User: The target is lipoate--protein ligase from Nitrososphaerota: MDPDRDGTVVTAHTAKLEKMVRIRLDYSRQSRTIRSIRITGDFFMHPEDAIEGLETGLRGAELERDALRQRISSALAGTRCFGFDAESLAGAILDAGGGAP

The starting nanobody, numbered sequentially, is: QLQLVESGGGLVQAGGSLRLSCTASGRAVYMGWFRQGPGKEREFVALIRLSAGEAYYADSVKGRFTISRDNAKNTLYLQMNSLKSEDTAVYYCAAYVIRPGGIRYYIYWGKGTRVTVSS

Backbone model:
């Protein structure tokens, strides 16, 4: 398997936040921006499709704490979310990407 | 297909109490109550994780409403105390079930039970 074929790094990470969260992250090695992300776990979100909006809203985000937190906060506005918040999820995504730059 | 049957709605005086029940035909991860008042959007009331019993409430009902479950009976309860006229609504039971593939929730709704709080 050649993970560097098109400059995309594919990682998976499990984090214990308020609830367990699993992150699959595809990001550009060169720009360190998210190409796609999948977030699963035993957290709760309402409406039930809010998680897809969060995943979509993170496409193109820099793997940088403040950029991630702002994107996540915007996506969580108007939702009910138990199990993580913008700060804790941003940290988990950074960890999936090999740590904070 | 999960079925949810609510009961216990009715007419009650302000300051009174009422207990709603919801019986589920199958397993869920979370169950909860939502309500829709006259001319309003459906809003969150309370949620419980069935396995652990963790409960969550909207601010407007904290301290007055209590969500609970009886896993042996597949039944969800909402004890409503100190009722106010603004609690008048159709109350809907909701169940969150893991979708095929085990990744996301699918939500099932009951038909609702009407609660009217008179002054």
């Amino acid at each position: 398997m050649d993970p560097d074929r098109d400059g995309t790094v594919v990682t998976a990470h499990t984090a214990k936040l308020e609830k367990m969260v699993r992150i699959r992250l595809d990001y550009s090695r060169q720009s360190r921006t998210i190409r796609s992300i999948r977030i699963t776990g035993d957290f709760f979100m309402h409406p039930e499709d809010a998680i897809e909006g969060l995943e979509t809203g993170l496409r193109g985000a820099e793997l940088e704490r403040d950029a991630l937190r702002q994107r996540i906060s915007s996506a969580l506005a108007g939702t009910r979310c138990f199990g993580f918040d913008a700060e804790s999820l941003a940290g988990a995504i950074l960890d999936a990407g090999g740590g904070a730059p | 297909q999960l079925q949810l049957v609510e009961s216990g709605g009715g007419l009650v005086q302000a300051g009174g109490s009422l207990r709603l029940s919801c019986t589920a035909s199958g397993r869920a991860v979370y169950m909860g109550w939502f309500r829709q008042g006259p001319g309003k959007e459906r809003e969150f009331v309370a949620l419980i994780r069935l396995s652990a019993g963790e409960a969550y409430y909207a601010d407007s009902v904290k301290g007055r409403f209590t969500i609970s479950r009886d896993n042996a009976k597949n039944t969800l309860y909402l004890q409503m105390n100190s009722l106010k006229s603004e609690d008048t609504a159709v109350y809907y039971c909701a169940a969150y079930v893991i979708r095929p593939g085990g990744i996301r929730y699918y939500i099932y709704w009951g038909k609702g039970t009407r609660v009217t709080v008179s002054s």

Advisor: Every structure and binding effect described here comes from computation, not experiment.

User: Binder Val29, Ile98 and Tyr106 make no lasting target contact. Would the Val29Ile/Ile98Arg/Tyr106Lys variant bind weaker than this starting parent, or stronger?

Advisor: Probably neither; they are predicted to be roughly equal. The new residues don't engage the target either. The parent changes only when a variant improves on it.

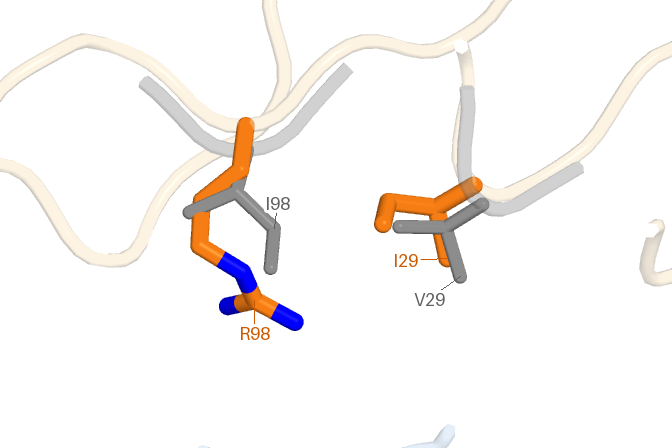
Ile98Arg and Val29Ile, old side chains gray and new orange, with no target residues (otherwise blue) near enough to draw. In every panel, a dashed line is a polar contact in that particular model; a bond that most other predictions lack is treated as absent in the text.

User: Tyr30 rests against target Phe44, and Ile107 against target Glu48. Should I expect Tyr30Asn/Ile107Asn to leave binding intact, or change it?

Advisor: Change it, much for the worse, with no reliable binding arrangement predicted. Small polar side chains probably cannot replace the packing at one or both positions.

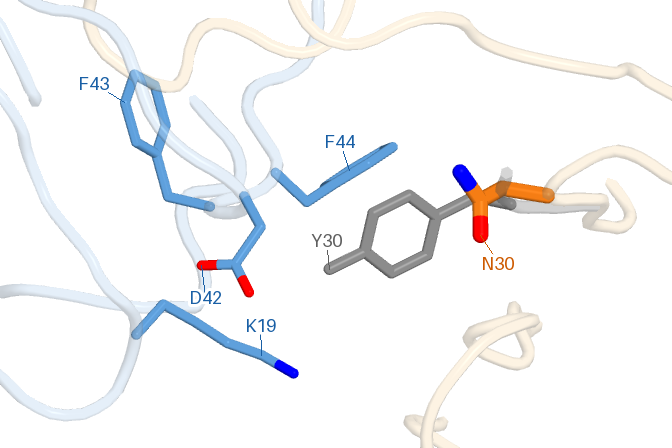
Tyr30Asn, overlaid on the parent's pose, near target Lys19, Phe43 and Phe44.

User: Tyr96 touches target Phe44 and hydrogen-bonds to His46, Tyr105 grazes target Phe43 and Glu48, and Ile107 meets Glu48. Is binding better after Tyr96Asn/Tyr105Phe/Ile107Leu, or not?

Advisor: Not. It's predicted to be far worse. The binder's placement becomes uncertain, so contacts cannot identify the cause.

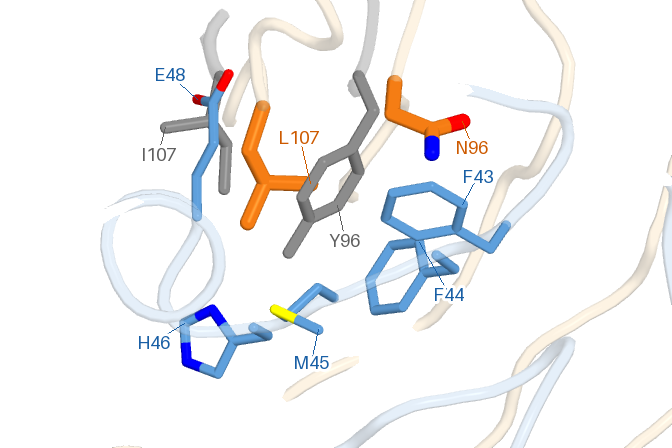
Tyr96Asn and Ile107Leu near target Phe44, His46 and Glu48.

User: Arg49 sits near target Lys19, also positive, while Tyr96 contacts target Phe44 and His46. How does Arg49Gly/Tyr96Asn affect recognition?

Advisor: Predicted recognition improves, making this the parent. Gly49 makes no contact, while Asn96 touches target Phe44 and hydrogen-bonds to Phe43's backbone. The binder shifts: Val29 reaches target Asp42, Tyr30 reaches target Lys19 and Phe43, and Ile103 leaves target Thr40. Relieved repulsion and the new fit may both help.

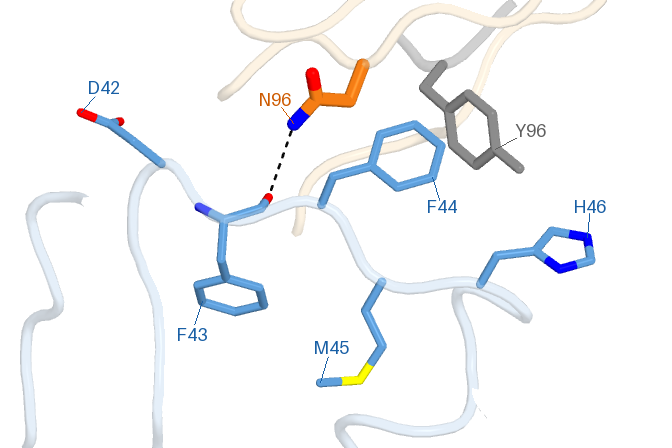
Tyr96Asn near target Phe43, Phe44 and His46.

User: Tyr30 now touches target Lys19, Phe43, Phe44 and Phe82 and hydrogen-bonds to Gly83's backbone. Gly102's backbone bonds to target Arg38. Is binding gained or reduced with Tyr30Trp/Gly102Thr?

Advisor: Sharply reduced in the prediction, which yields no dependable complex. Tryptophan may crowd this site, though its effect isn't isolated.

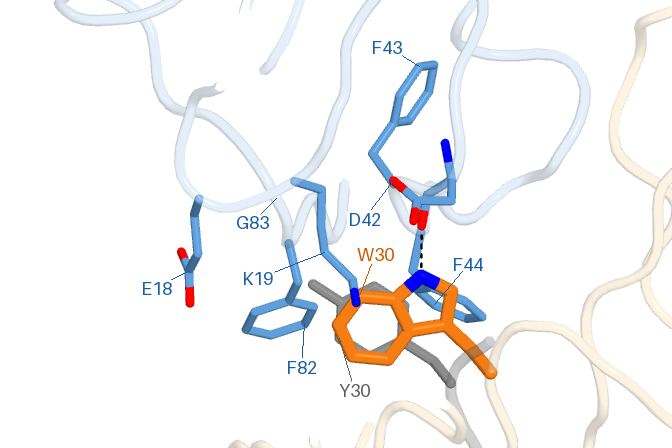
Tyr30Trp among target Lys19, Phe44, Phe82 and Gly83.

User: Tyr30 occupies that same site, and Ile103 only brushes target Arg38. Would Tyr30Trp/Ile103Asp bind weaker than the parent, or stronger?

Advisor: Weaker, the prediction says. Asp103 forms a salt bridge with target Arg38, and Trp30 bonds to target Asp42's backbone but loses Phe82 and Gly83. Binder Tyr105 also moves from target Phe43 and Met45's backbone toward Gly41 and Asp42. These rearrangements may outweigh the bridge.

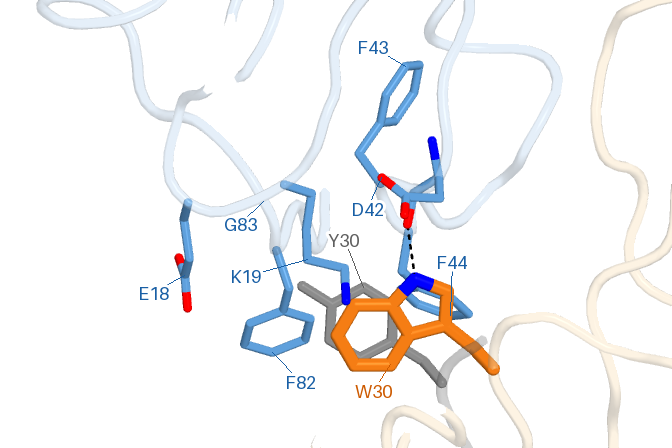
Tyr30Trp near target Asp42, Phe82 and Gly83.

User: Asn96 contacts target Phe44 and Phe43's backbone. With it mutated too, should I expect Tyr30Trp/Asn96Gln/Ile103Asp to leave binding intact, or change it?

Advisor: Expect a change for the worse. The longer Gln96 bonds to the backbone of both target Phe43 and Met45, and Asp103 pairs with target Arg38. However, Trp30 and Tyr105 lose the same contacts as before, which may dominate.

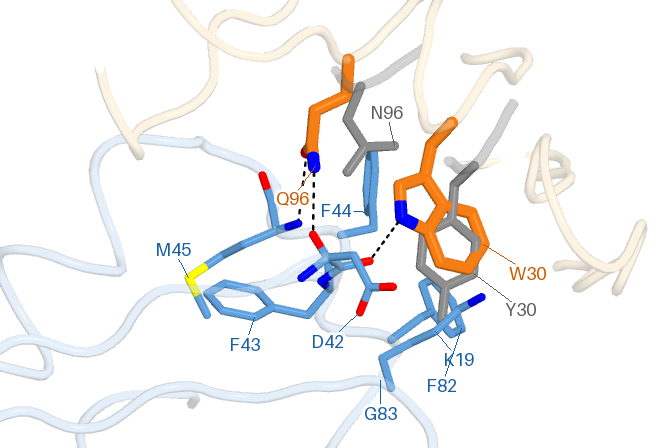
Tyr30Trp and Asn96Gln near target Phe43, Phe44 and Met45.

User: Leu47 lies against target Phe44 and Phe82, and Ile98 now against target Gly41 and Asp42. Is binding better after Leu47Phe/Ile98Leu, or not?

Advisor: Not. It's modelled as far worse, without a trustworthy pose. A rigid ring may not fit where leucine nestles against two aromatics, though Leu98 could contribute.

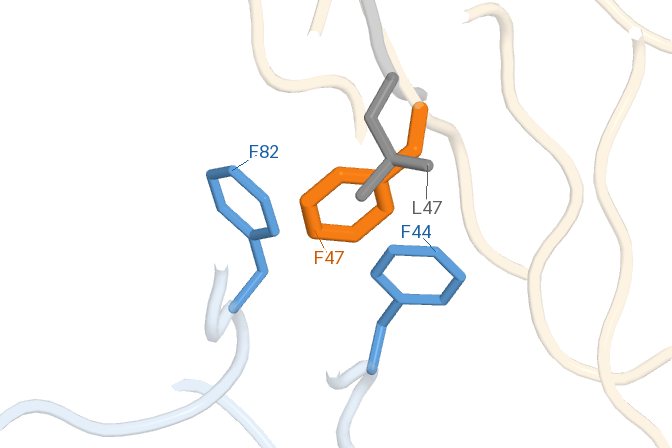
Leu47Phe beside target Phe44 and Phe82.

User: Tyr56 hydrogen-bonds to target Glu18 and touches Phe82; Gly102's backbone bonds to target Arg38. Could you explain the effect of Tyr56Gln/Gly102Trp on recognition?

Advisor: Predicted recognition suffers. Trp102 keeps the backbone bond and adds packing against target Ala12, Arg22, Ile23 and Arg24. Gln56 retains target Phe82 but loses Glu18, so tyrosine's ring and hydroxyl may matter more than the added surface.

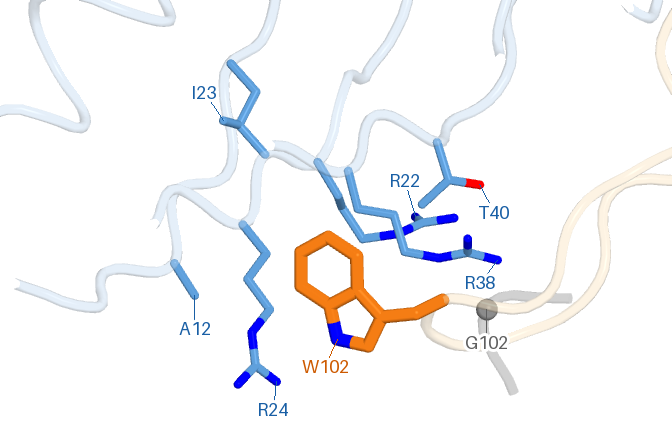
Gly102Trp near target Ala12, Arg22, Arg24 and Arg38.

User: Leu47 touches target Phe44 and Phe82. Arg104, near target Arg38, bonds to Ile39's backbone, touches Ile51 and pairs with Glu55. Is binding gained or reduced with Leu47Tyr/Arg104His?

Advisor: Greatly reduced, by prediction, with no clear docking. Histidine lacks arginine's reach and dependable charge, and tyrosine may crowd position 47.

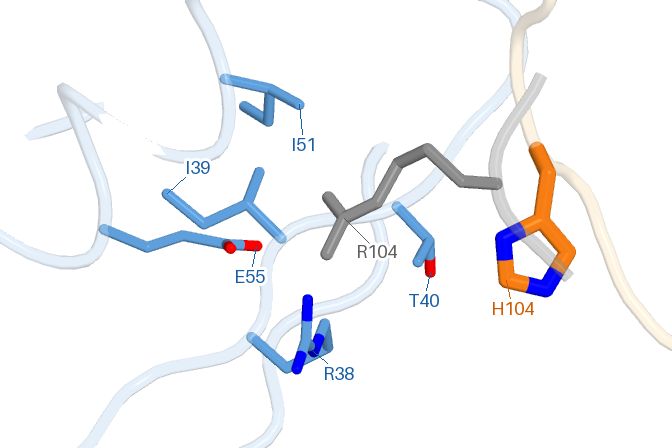
Arg104His near target Ile39, Ile51 and Glu55.

User: Ile103 brushes target Arg38. Tyr105 touches target Phe43, Met45 and Glu48, bonding to Met45's backbone. Would Ile103Asp/Tyr105Lys bind weaker than the parent, or stronger?

Advisor: Stronger, as modelled, so it becomes the parent. Asp103 pairs with target Arg38 and touches Thr40, while Lys105 bonds to the target backbone at Gly41 and Phe43. Polar side chains seem to suit this strand edge.

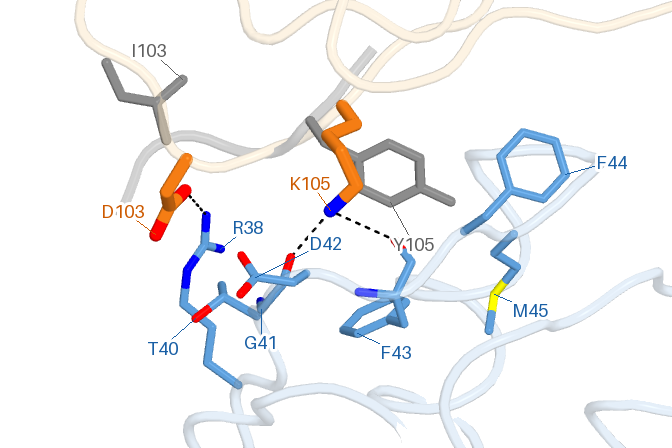
Tyr105Lys and Ile103Asp near target Arg38, Gly41 and Phe43.

User: Glu54 pairs with target Lys19. Ile107 touches target Phe44, His46 and Glu48, its backbone bonding to Glu48. Should I expect Glu54Asp/Ile107Val to leave binding intact, or change it?

Advisor: Change it, much for the worse; no convincing complex is predicted. Both mutations preserve chemistry but remove a carbon, suggesting that reach matters.

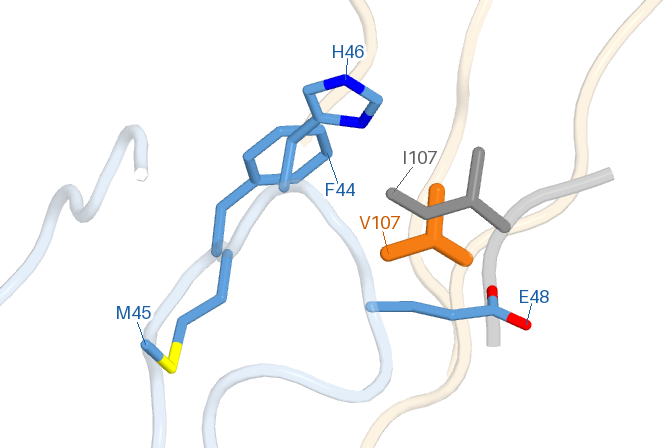
Ile107Val near target Phe44, His46 and Glu48.

User: Asn96 now touches only target Phe44, Gly102 has no stable partner, and Lys105 bonds to target Gly41 and Phe43. Is binding better after Asn96Gln/Gly102Thr/Lys105Asn, or not?

Advisor: Better, yes, in the prediction, and all three carry forward. Gln96 bonds to the target backbone at Phe43 and Met45, Asn105 at Phe43, and Thr102's backbone bonds to target Arg38. Binder Arg104 trades target Ile51 for a Glu52 salt bridge, while Asp103 loses its bridge. The added hydrogen bonds plausibly help.

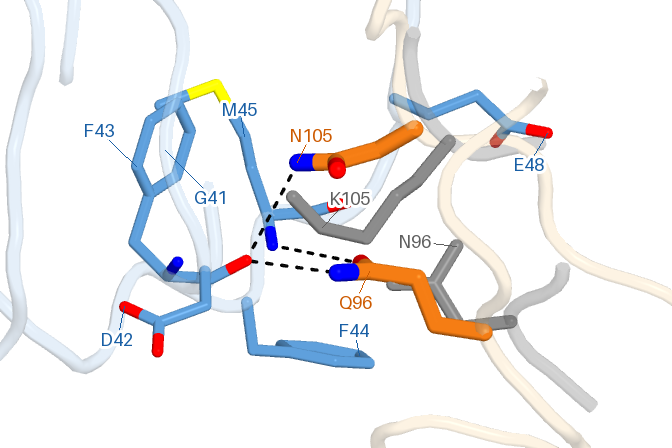
Lys105Asn and Asn96Gln near target Gly41, Phe43 and Met45.

User: Leu47 contacts target Phe44 and Phe82, Asp103 target Thr40, and Asn105 target Phe43's backbone. What does Leu47Tyr/Asp103Glu/Asn105Arg do to recognition?

Advisor: Predicted recognition suffers badly. Glu103 pairs with target Arg22 and Arg105 adds contacts, but Tyr47 loses target Phe82, binder Phe34 and Ile107 lose target Phe44, and Gln96 loses target Phe43. Extra polar contacts apparently cannot offset disturbed hydrophobic packing.

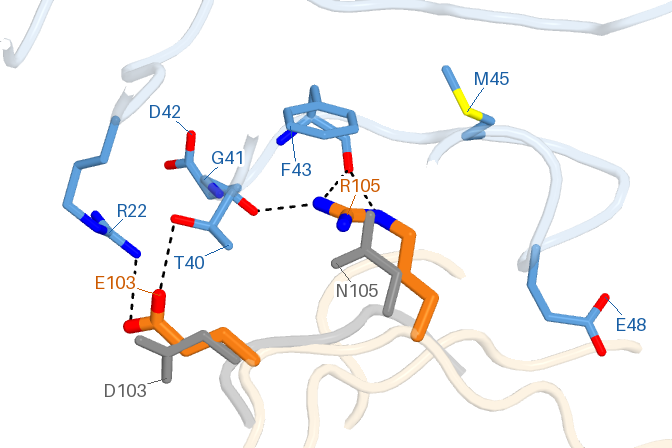
Asn105Arg and Asp103Glu near target Arg22, Thr40 and Phe43.

User: Tyr30 touches target Lys19, Phe43 and Phe44 and bonds to Asp42's backbone. Tyr56 contacts target Glu18 and Phe82, and Asn105 target Phe43. Is binding gained or reduced with Tyr30Arg/Tyr56Ser/Asn105Asp?

Advisor: Computed binding is heavily reduced, and the pose is uncertain. Removing two rings probably costs packing, and Arg30 may repel target Lys19.

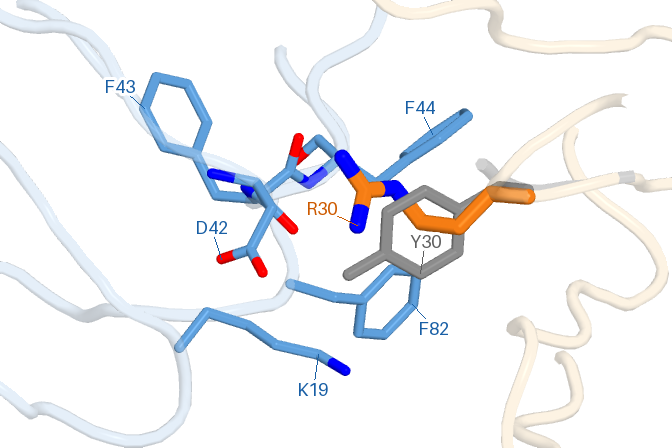
Tyr30Arg, overlaid on the parent's pose, near target Lys19, Asp42 and Phe44.

User: Starting from those same Tyr30 and Asn105 contacts, would Tyr30Trp/Asn105Lys bind weaker than the parent, or stronger?

Advisor: Far weaker, by prediction. Trp30 keeps tyrosine's partners and Lys105 adds target Gly41, but binder Phe34, Ile98 and Thr102 lose target Phe44, Asp42 and Arg38, respectively. Every Trp30 variant fares worse, suggesting its bulk unsettles neighbours, though it never appears alone.

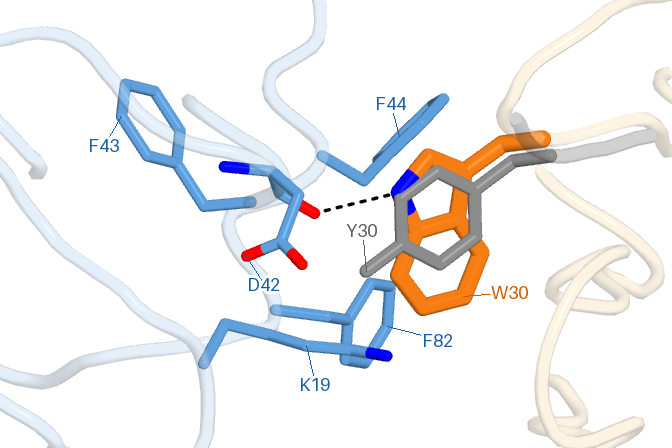
Tyr30Trp near target Lys19, Asp42 and Phe44.

User: Ala52 and Ala55 have no lasting contacts, and Tyr106 skims target Glu48. Should I expect Ala52Asp/Ala55Thr/Tyr106Lys to leave binding intact, or change it?

Advisor: Expect a change for the better, making this the parent. Asp52 takes over the salt bridge to target Lys19 from binder Glu54, which now lies near target Glu18. Thr55 stays free and Lys106 still only skims Glu48. Asp52 may be better placed, but the contacts don't fully explain the gain.

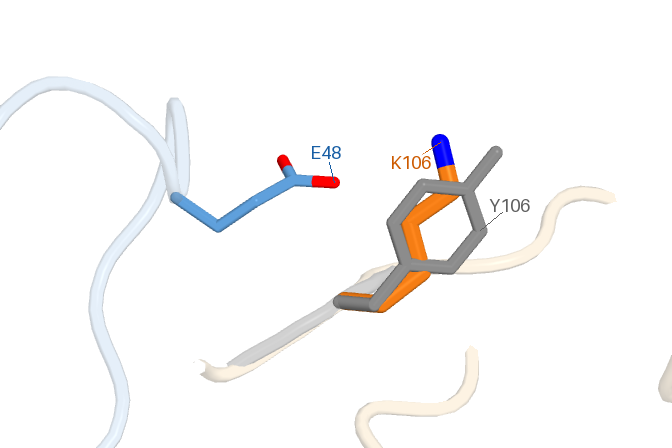
Tyr106Lys near target Glu48.

User: Which design is best overall, and what does this target want?

Advisor: That last variant, predicted to bind far better than the start through a confidently modelled interface. It carries Arg49Gly/Ala52Asp/Ala55Thr/Tyr96Gln/Gly102Thr/Ile103Asp/Tyr105Asn/Tyr106Lys: QLQLVESGGGLVQAGGSLRLSCTASGRAVYMGWFRQGPGKEREFVALIGLSDGETYYADSVKGRFTISRDNAKNTLYLQMNSLKSEDTAVYYCAAQVIRPGTDRNKIYWGKGTRVTVSS

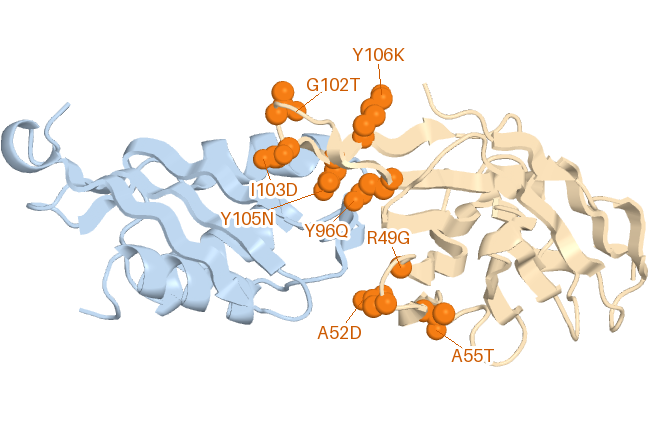
The final complex, target pale blue and binder pale orange, with mutated side chains as orange spheres.

The predictions favor closely fitted hydrophobic side chains over target Phe44, His46 and Phe82, supplied by binder Tyr30, Phe34, Phe44, Leu47, Tyr56, Ile107 and Trp109. Beside these, they favor polar groups at binder 96 and 105 that hydrogen-bond to the target backbone. They also favor complementary charges: an acid rather than arginine near target Lys19, and binder Arg104 facing target Glu52 and Glu55.

They disfavor variants that replace Tyr30, Tyr56, Arg104 or Ile107, or put an aromatic ring at 47, although grouped mutations leave individual blame uncertain. Throughout, preserving the central fit appears to matter more than adding contacts around it.